# Designing a minibinder against SdhE

The target was the FAD assembly factor SdhE from Sulfuricella: MISEEENSVGDLTPCPSPLTHHSRIRWDCRRGMLELDIVLARFMEQNFERLTQQEVEAFKELLAYSDPDLWGLLQSTDTGVDDNVRKVLLLLRQY

The starting design was a 65-residue minibinder: QNYYSYYSSKDMEELRDRLIKLVRKGDKKRAKEYARETRARYIRRGGAESRRNIAIIDRVYKLLQ

Structure prediction before any mutation:
């Protein structure tokens, strides 16, 4: 089932489930900070399968940050980030 | 290899693995209990490294609420 907000123009291949395609994302959720491990485990369990494709790409960008930088983003206000990144940060902050 | 208990980071790795498993199950009660048990071990051990790990566990405890 494709996401209603994702638009894969010209893509003729079958669209497999998001979880099957995203093993790298699950790997990148293993961090060197316990706080991040908890936040990411909860996010993957509760939010990940409902993300749009643009939100998945924003999440992948966030996972490329270092642990201190990612933790700092989660603790700060969302000034100067695009809407997809802001949405994902709001979901990561859900407790 | 190392014959001494230089595995203080190993205790935190075991805490991480256990907490992730319990969080995935939605078992906040057991997660908090295990975090408290690990914290108590660091209190008994003492020292600067243990104080840093206790601070981490305390922040994680807030996330488990």
């Amino acid at each position: 089932m494709i996401s209603e907000e994702e638009n894969s123009v010209g893509d003729l291949t079958p669209c497999p489930s998001p979880l099957t395609h995203h093993s790298r994302i699950r790997w990148d959720c293993r961090r060197g900070m316990l706080e991040l491990d908890i936040v990411l485990a909860r996010f993957m369990e509760q939010n990940f399968e409902r993300l749009t494709q643009q939100e998945v790409e924003a999440f992948k960008e966030l996972l490329a940050y270092s642990d201190p930088d990612l933790w700092g983003l989660l603790q700060s206000t969302d000034t100067g980030v695009d809407d997809n990144v802001r949405k994902v940060l709001l979901l990561l902050r859900q407790y | 290899q190392n014959y001494y208990s230089y595995y203080s980071s190993k205790d935190m790795e075991e805490l991480r693995d256990r907490l992730i498993k319990l969080v995935r199950k939605g078992d906040k009660k057991r997660a908090k209990e295990y975090a408290r048990e690990t914290r108590a071990r660091y209190i008994r051990r003492g020292g600067a490294e243990s104080r840093r790990n206790i601070a981490i566990i305390d922040r994680v405890y807030k996330l488990l609420q």

All structures and binding effects here are model predictions, and experiments might show something different.

1. The first variant combined R16L and L63I, and was expected to be a much weaker binder than the starting design, which remained the parent sequence. No reliable binding pose emerged. On binder helix 2, R16 had made a salt bridge to target D37 and a hydrogen bond to the backbone of target R31, both impossible for a leucine side chain. On helix 4, L63 had packed against target E35, V39 and Y95, where branched isoleucine may have fitted differently.

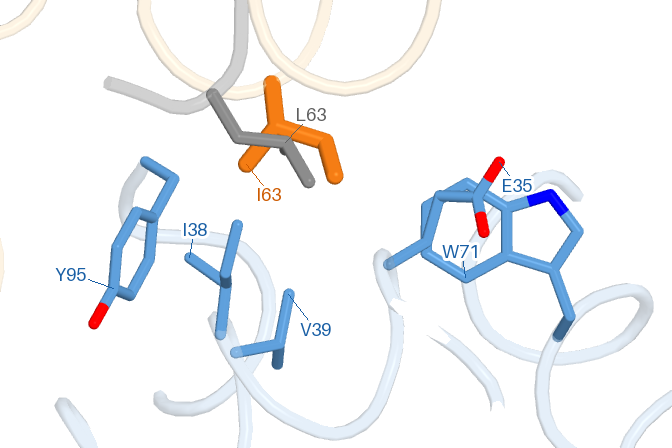
L63I near target E35, I38, V39, W71 and Y95, with the old side chain in gray, the new one in orange and target residues in blue. Throughout, dashed lines are the polar contacts of just the one model drawn; some don't hold up in repeat predictions, and the text doesn't count them.

2. With L19K, R24K and I56R, a much weaker binder was predicted, again without a dependable pose. Binder L19 and I56 had both rested on target L34, and L19 also on I38, while R24 had only grazed target E45. Putting positive charges against those hydrophobic side chains was the likeliest problem.

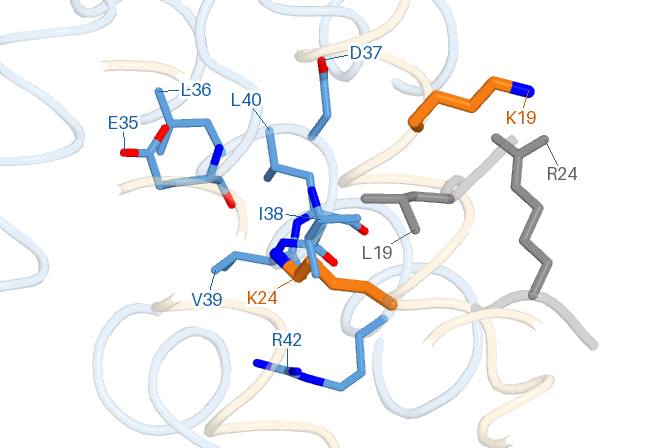
L19K and R24K laid onto the earlier design's pose, near target residues including E35, D37, I38 and R42.

3. E13L and L15K together were expected to make a much weaker binder. The complex could not be modelled with confidence. Binder E13 had no lasting contact with the target, but L15 had packed on target L34, so suspicion fell on the charged lysine replacing it.

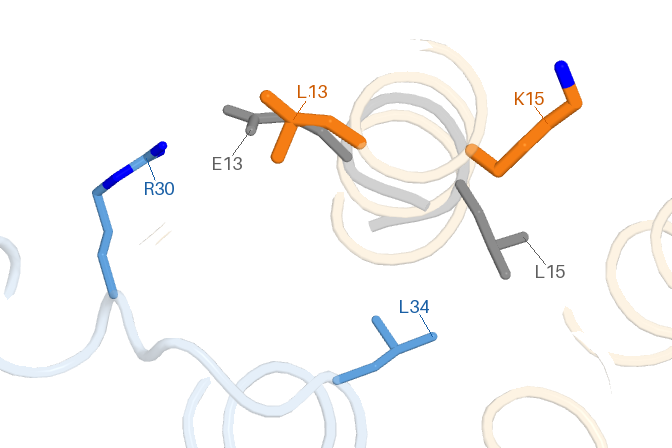
L15K and E13L with target R30 and L34.

4. The variant carrying K21P, K28R and A35L was expected to be a much stronger binder, and became the parent sequence. None of the old residues had touched the target steadily, and afterwards only R28, on binder helix 3, brushed target Y95. So little contact did not explain the gain. Proline, which disrupts helices, and the bulkier leucine may have altered the binder's own shape.

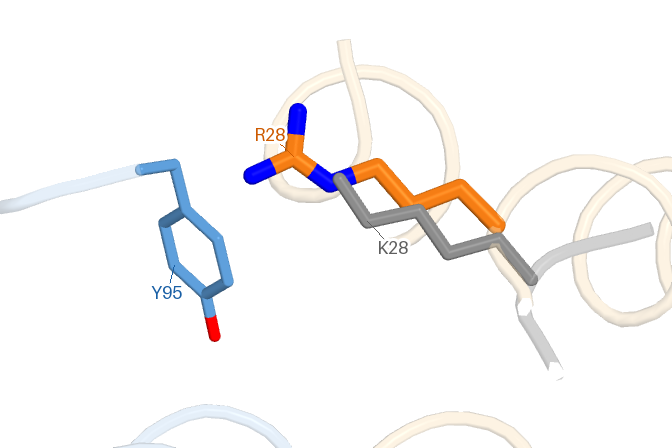
K28R with target Y95.

5. Pairing V23L with A55K gave what was predicted to be a much weaker binder. Binder V23 had nestled against target I38 and R42, but leucine kept only I38. Position 55 stayed clear of the target, suggesting that the longer side chain at 23 was a poor fit.

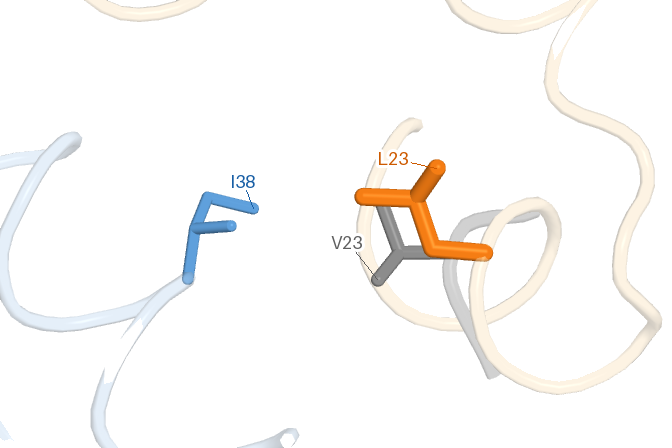
V23L beside target I38, with the old binder laid onto the new pose.

6. D17E left the expected binding about the same, and was not kept. The mutation preserved the negative charge on helix 2, and neither side chain made steady contact with the target.

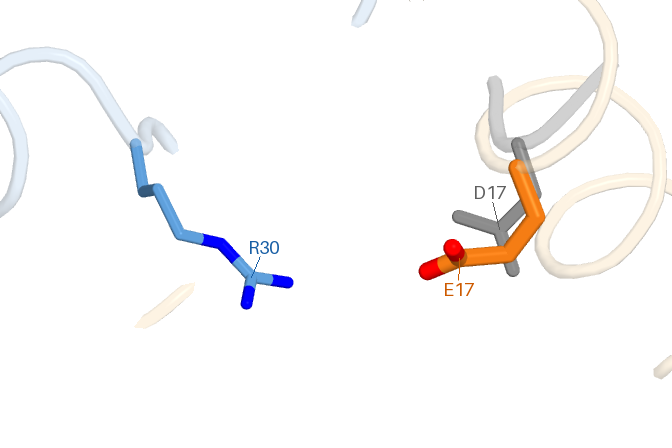
D17E with target R30.

7. A stronger binder was expected from S8K plus I20V, and both were carried forward. Position 8, in a binder loop, stayed off the target. Binder I20 had packed on target D37 and A41, whereas valine only skimmed those residues and I38. Binder R24 now reached target A41, although binder L63 lost target Y95. The smaller side chain may have let helix 2 settle closer, even though this brought binder R24 and R28 near the like charges of target R26 and R42.

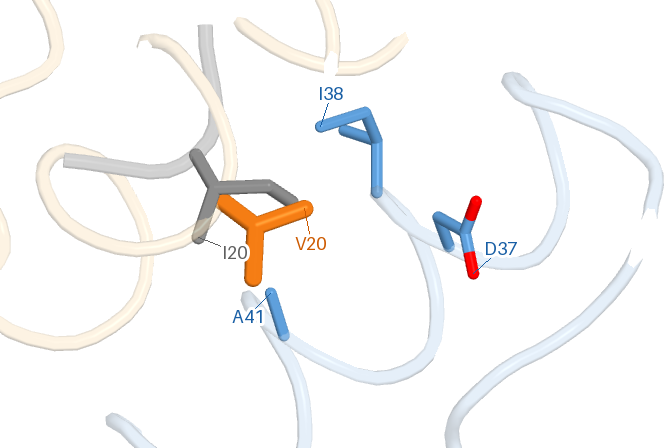
I20V with target D37, I38 and A41.

8. The combination of E14R, R18I and R28K was expected to be a weaker binder than the new parent sequence. Positions 14 and 18 made no regular target contact in either form. Binder R28 had lain against target R42, and lysine lost that contact. Arginines can stack their flat ends despite sharing a charge, which may be why lysine was a poor substitute.

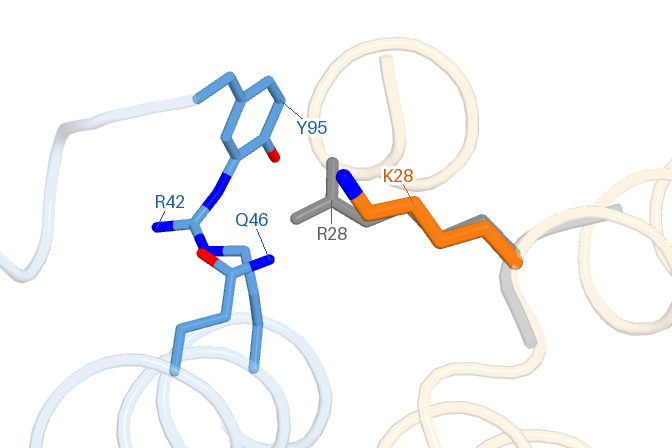
R28K with target R42, Q46 and Y95.

9. Y3N, R28L and V60A produced a variant expected to bind much more weakly. Binder V60 had packed against target L34, E35 and I38, but alanine reached only L34. Leucine at 28 lost target R42, and position 3 merely traded a faint touch on target G32 for one on R31. Binder R16 also came off target L34. New packing by binder Y6 and L63 apparently did not compensate.

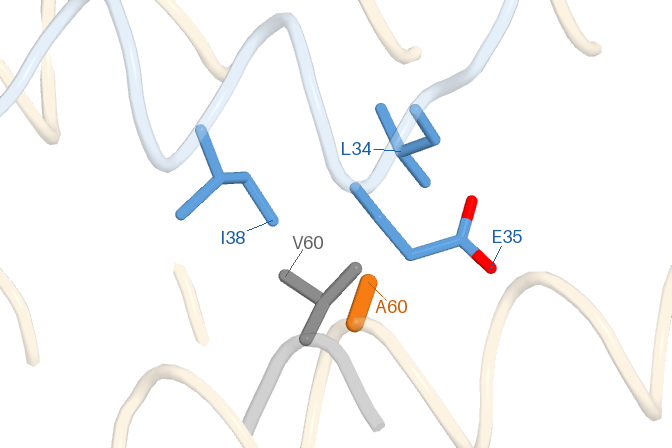
V60A with target L34, E35 and I38.

10. For Y4N, L64V and Q65L, the prediction was a weaker binder. On binder helix 1, Y4 had covered target M33, and the small, polar asparagine did not. Shortening binder L64 left only a glancing contact with target I38, and position 65 lost its light touch on target Y95. Binder R24 also left target A41. The loss of hydrophobic packing at both ends of the binder was a plausible cause.

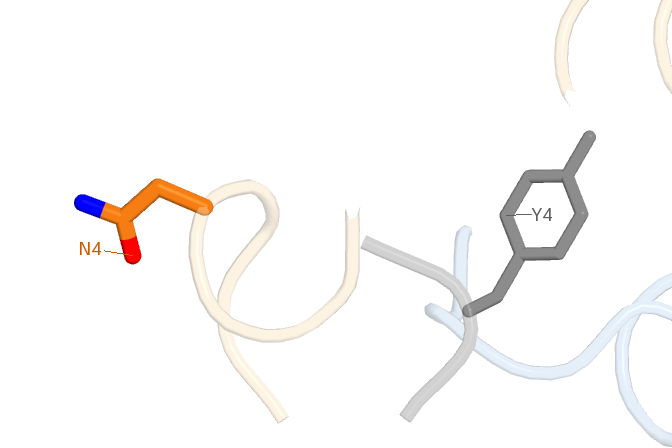
Y4N with the old binder laid onto the new pose, and no target residue close enough to be drawn.

11. A much weaker binder was expected when N2Q, M12L and L63K were combined. Binder L63 had packed on target E35 and V39, with a backbone hydrogen bond to target R42. Lysine kept V39 and reached Y95 but lost the other two, and its charge probably suited this partly hydrophobic patch poorly. Position 12 lost its slight contact with target L34, while position 2 remained outside the interface.

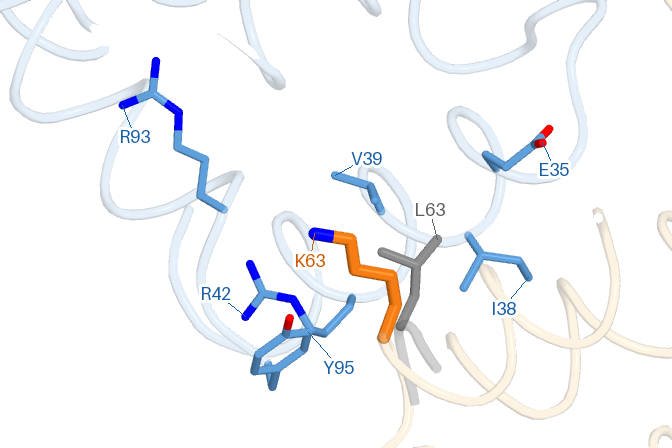
L63K among target residues including E35, V39, R42 and Y95.

12. M12I on its own was expected to yield a stronger binder, and this variant became the parent sequence. Isoleucine, like methionine, only grazed target L34. The new contacts were hydrogen bonds elsewhere, from binder Y7 to target E35 and from binder R16 to the backbone of target R31. The stiffer, branched side chain may have helped position helices 1 and 2.

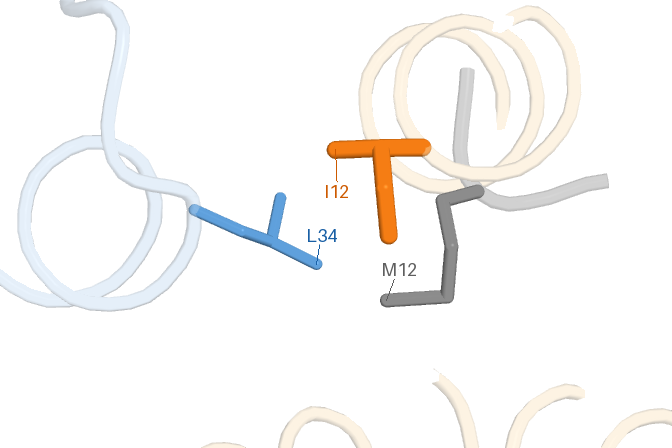
M12I with target L34.

13. The single mutation V23F was predicted to make a much weaker binder. Binder V23 had by then been sitting against target A41 and R42. Phenylalanine met target I38 and Y95 instead, and the pose shifted. Binder R24 found target E45 and Q46, but the hydrogen bonds gained with M12I disappeared. As with leucine earlier, the site seemed to lack room for a larger side chain.

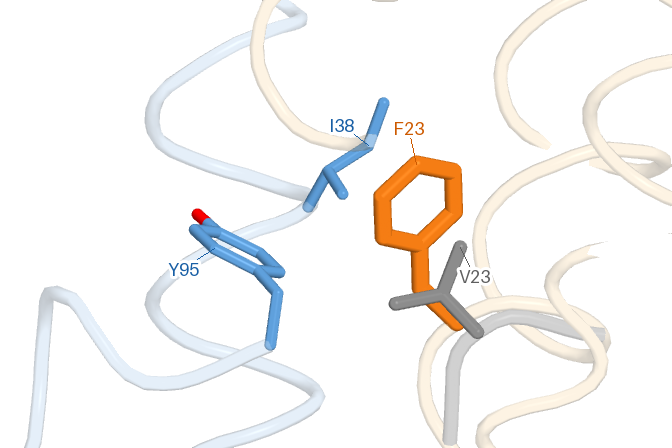
V23F with target I38 and Y95, with the old binder laid onto the new pose.

14. Together, Y7S, R28Y and I56F were expected to give a much weaker binder. Binder Y7 had packed on target M33 and E35 and hydrogen-bonded to E35, and serine lost all of this. Tyrosine at 28 stayed on target R42 but exchanged arginine's hydrogen bond to the target Y95 backbone for one to E45. Phenylalanine at 56 met target E35 in place of L34, giving up a hydrophobic partner. Any of these could have contributed.

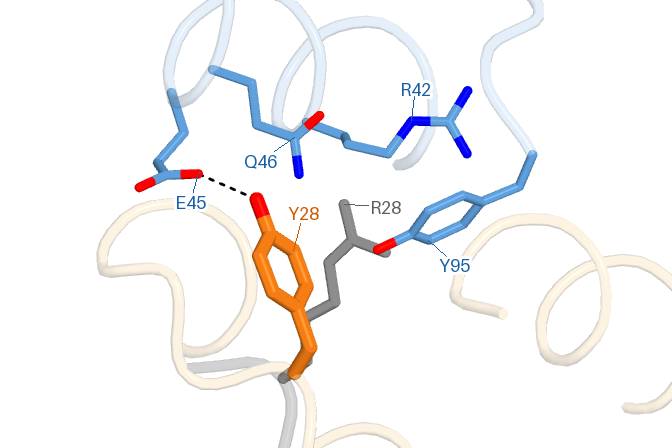
R28Y with target R42, E45, Q46 and Y95.

15. The variant with Y3L and R16Y was expected to be a weaker binder. Tyrosine at 16 packed on target R30, L34 and D37, but lacked arginine's salt bridge to D37 and hydrogen bond to the R31 backbone. Binder Y3 had rested on target M33 and P68, whereas leucine just brushed G32. The pose moved, and binder Y7 lost its hydrogen bond to target E35. Packing alone did not seem to replace the polar contacts.

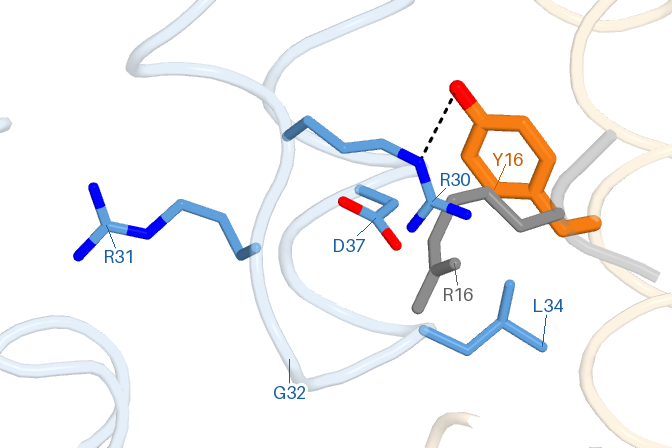
R16Y with target R30, R31, G32, L34 and D37.

16. With R24M and R59K, the variant was expected to bind about as well as the parent sequence, which was retained. Methionine at 24 kept the packing on target A41 and M44 and lay against target R26 without charge repulsion. Lysine at 59 touched target E35 but lost arginine's salt bridge to it. A gain and a loss may have cancelled, or neither mattered much.

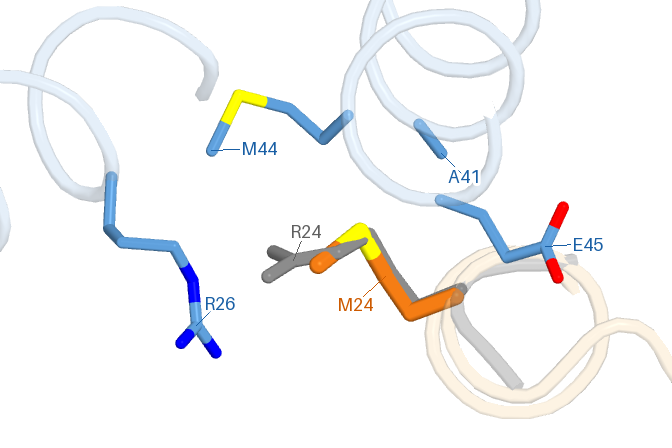
R24M with target R26, A41, M44 and E45.

17. R24D, R28N and V60I added up to a much weaker binder in the prediction. The short aspartate at 24 lost target M44 and only grazed A41 and the similarly charged E45. Asparagine at 28 reached neither target R42 nor Y95. Isoleucine at 60 kept valine's partners, target L34, E35 and I38, though binder L19 came off I38. The shortened side chains at 24 and 28 were the more obvious suspects.

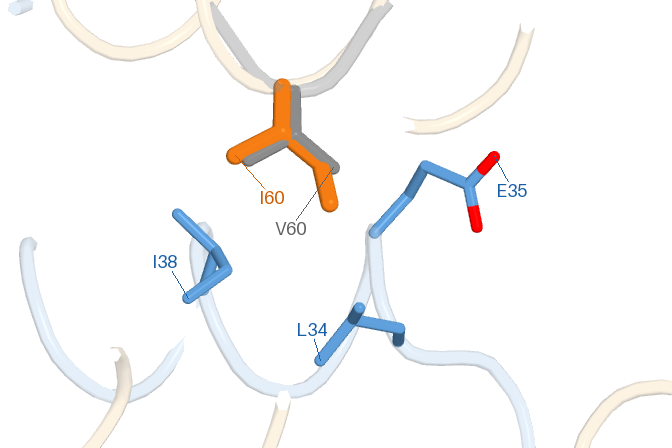
V60I with target L34, E35 and I38, with the old binder laid onto the new pose.

18. V20Y alone was expected to be a much weaker binder. Where valine had lightly touched target D37, I38 and A41, tyrosine packed on R30, D37 and A41. Meanwhile binder V23 lost target R42, and binder R24 lost target A41. The large ring probably held helix 2 away from these partners, consistent with the earlier gain when position 20 was made smaller.

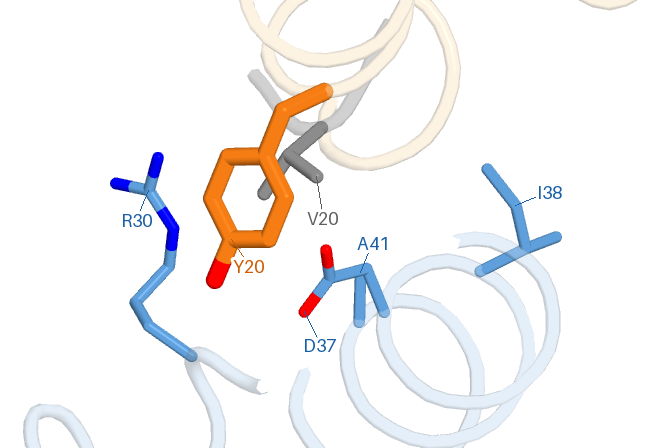
V20Y with target R30, D37, I38 and A41.

The best design was variant 12, which carried S8K, M12I, I20V, K21P, K28R and A35L and was expected to be a much stronger binder than the starting design: QNYYSYYKSKDIEELRDRLVPLVRKGDRKRAKEYLRETRARYIRRGGAESRRNIAIIDRVYKLLQ

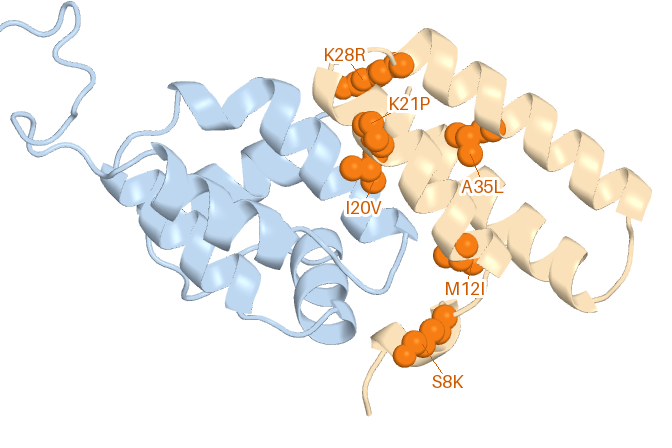
The final complex, with the target in pale blue, the binder in pale orange and side chains that differ from the start as orange spheres.

The predictions favored hydrophobic cover for target L34, I38 and V39, supplied by binder L15, L19, I56, V60, L63 and L64. Variants that put charges among these residues or trimmed them fared worse, though each carried other mutations too. Binder Y3 and Y7 covered target M33, and variants replacing either tyrosine also lost ground.

Around that core, the favored polar contacts joined binder R16 to target D37 and the R31 backbone, and binder Y7 to target E35. Binder R59 also formed a salt bridge with E35, though a variant with lysine there held level. Arginine appeared best at binder position 28, against target R42 and Y95, while position 24 seemed to need a long side chain, arginine or methionine, to reach target A41 and M44.

The clearest thing to avoid was bulk at binder positions 20 and 23, facing the target helix from D37 to R42. The predictions favored valine at both, and an aromatic ring at either was enough by itself to weaken the modelled binding greatly.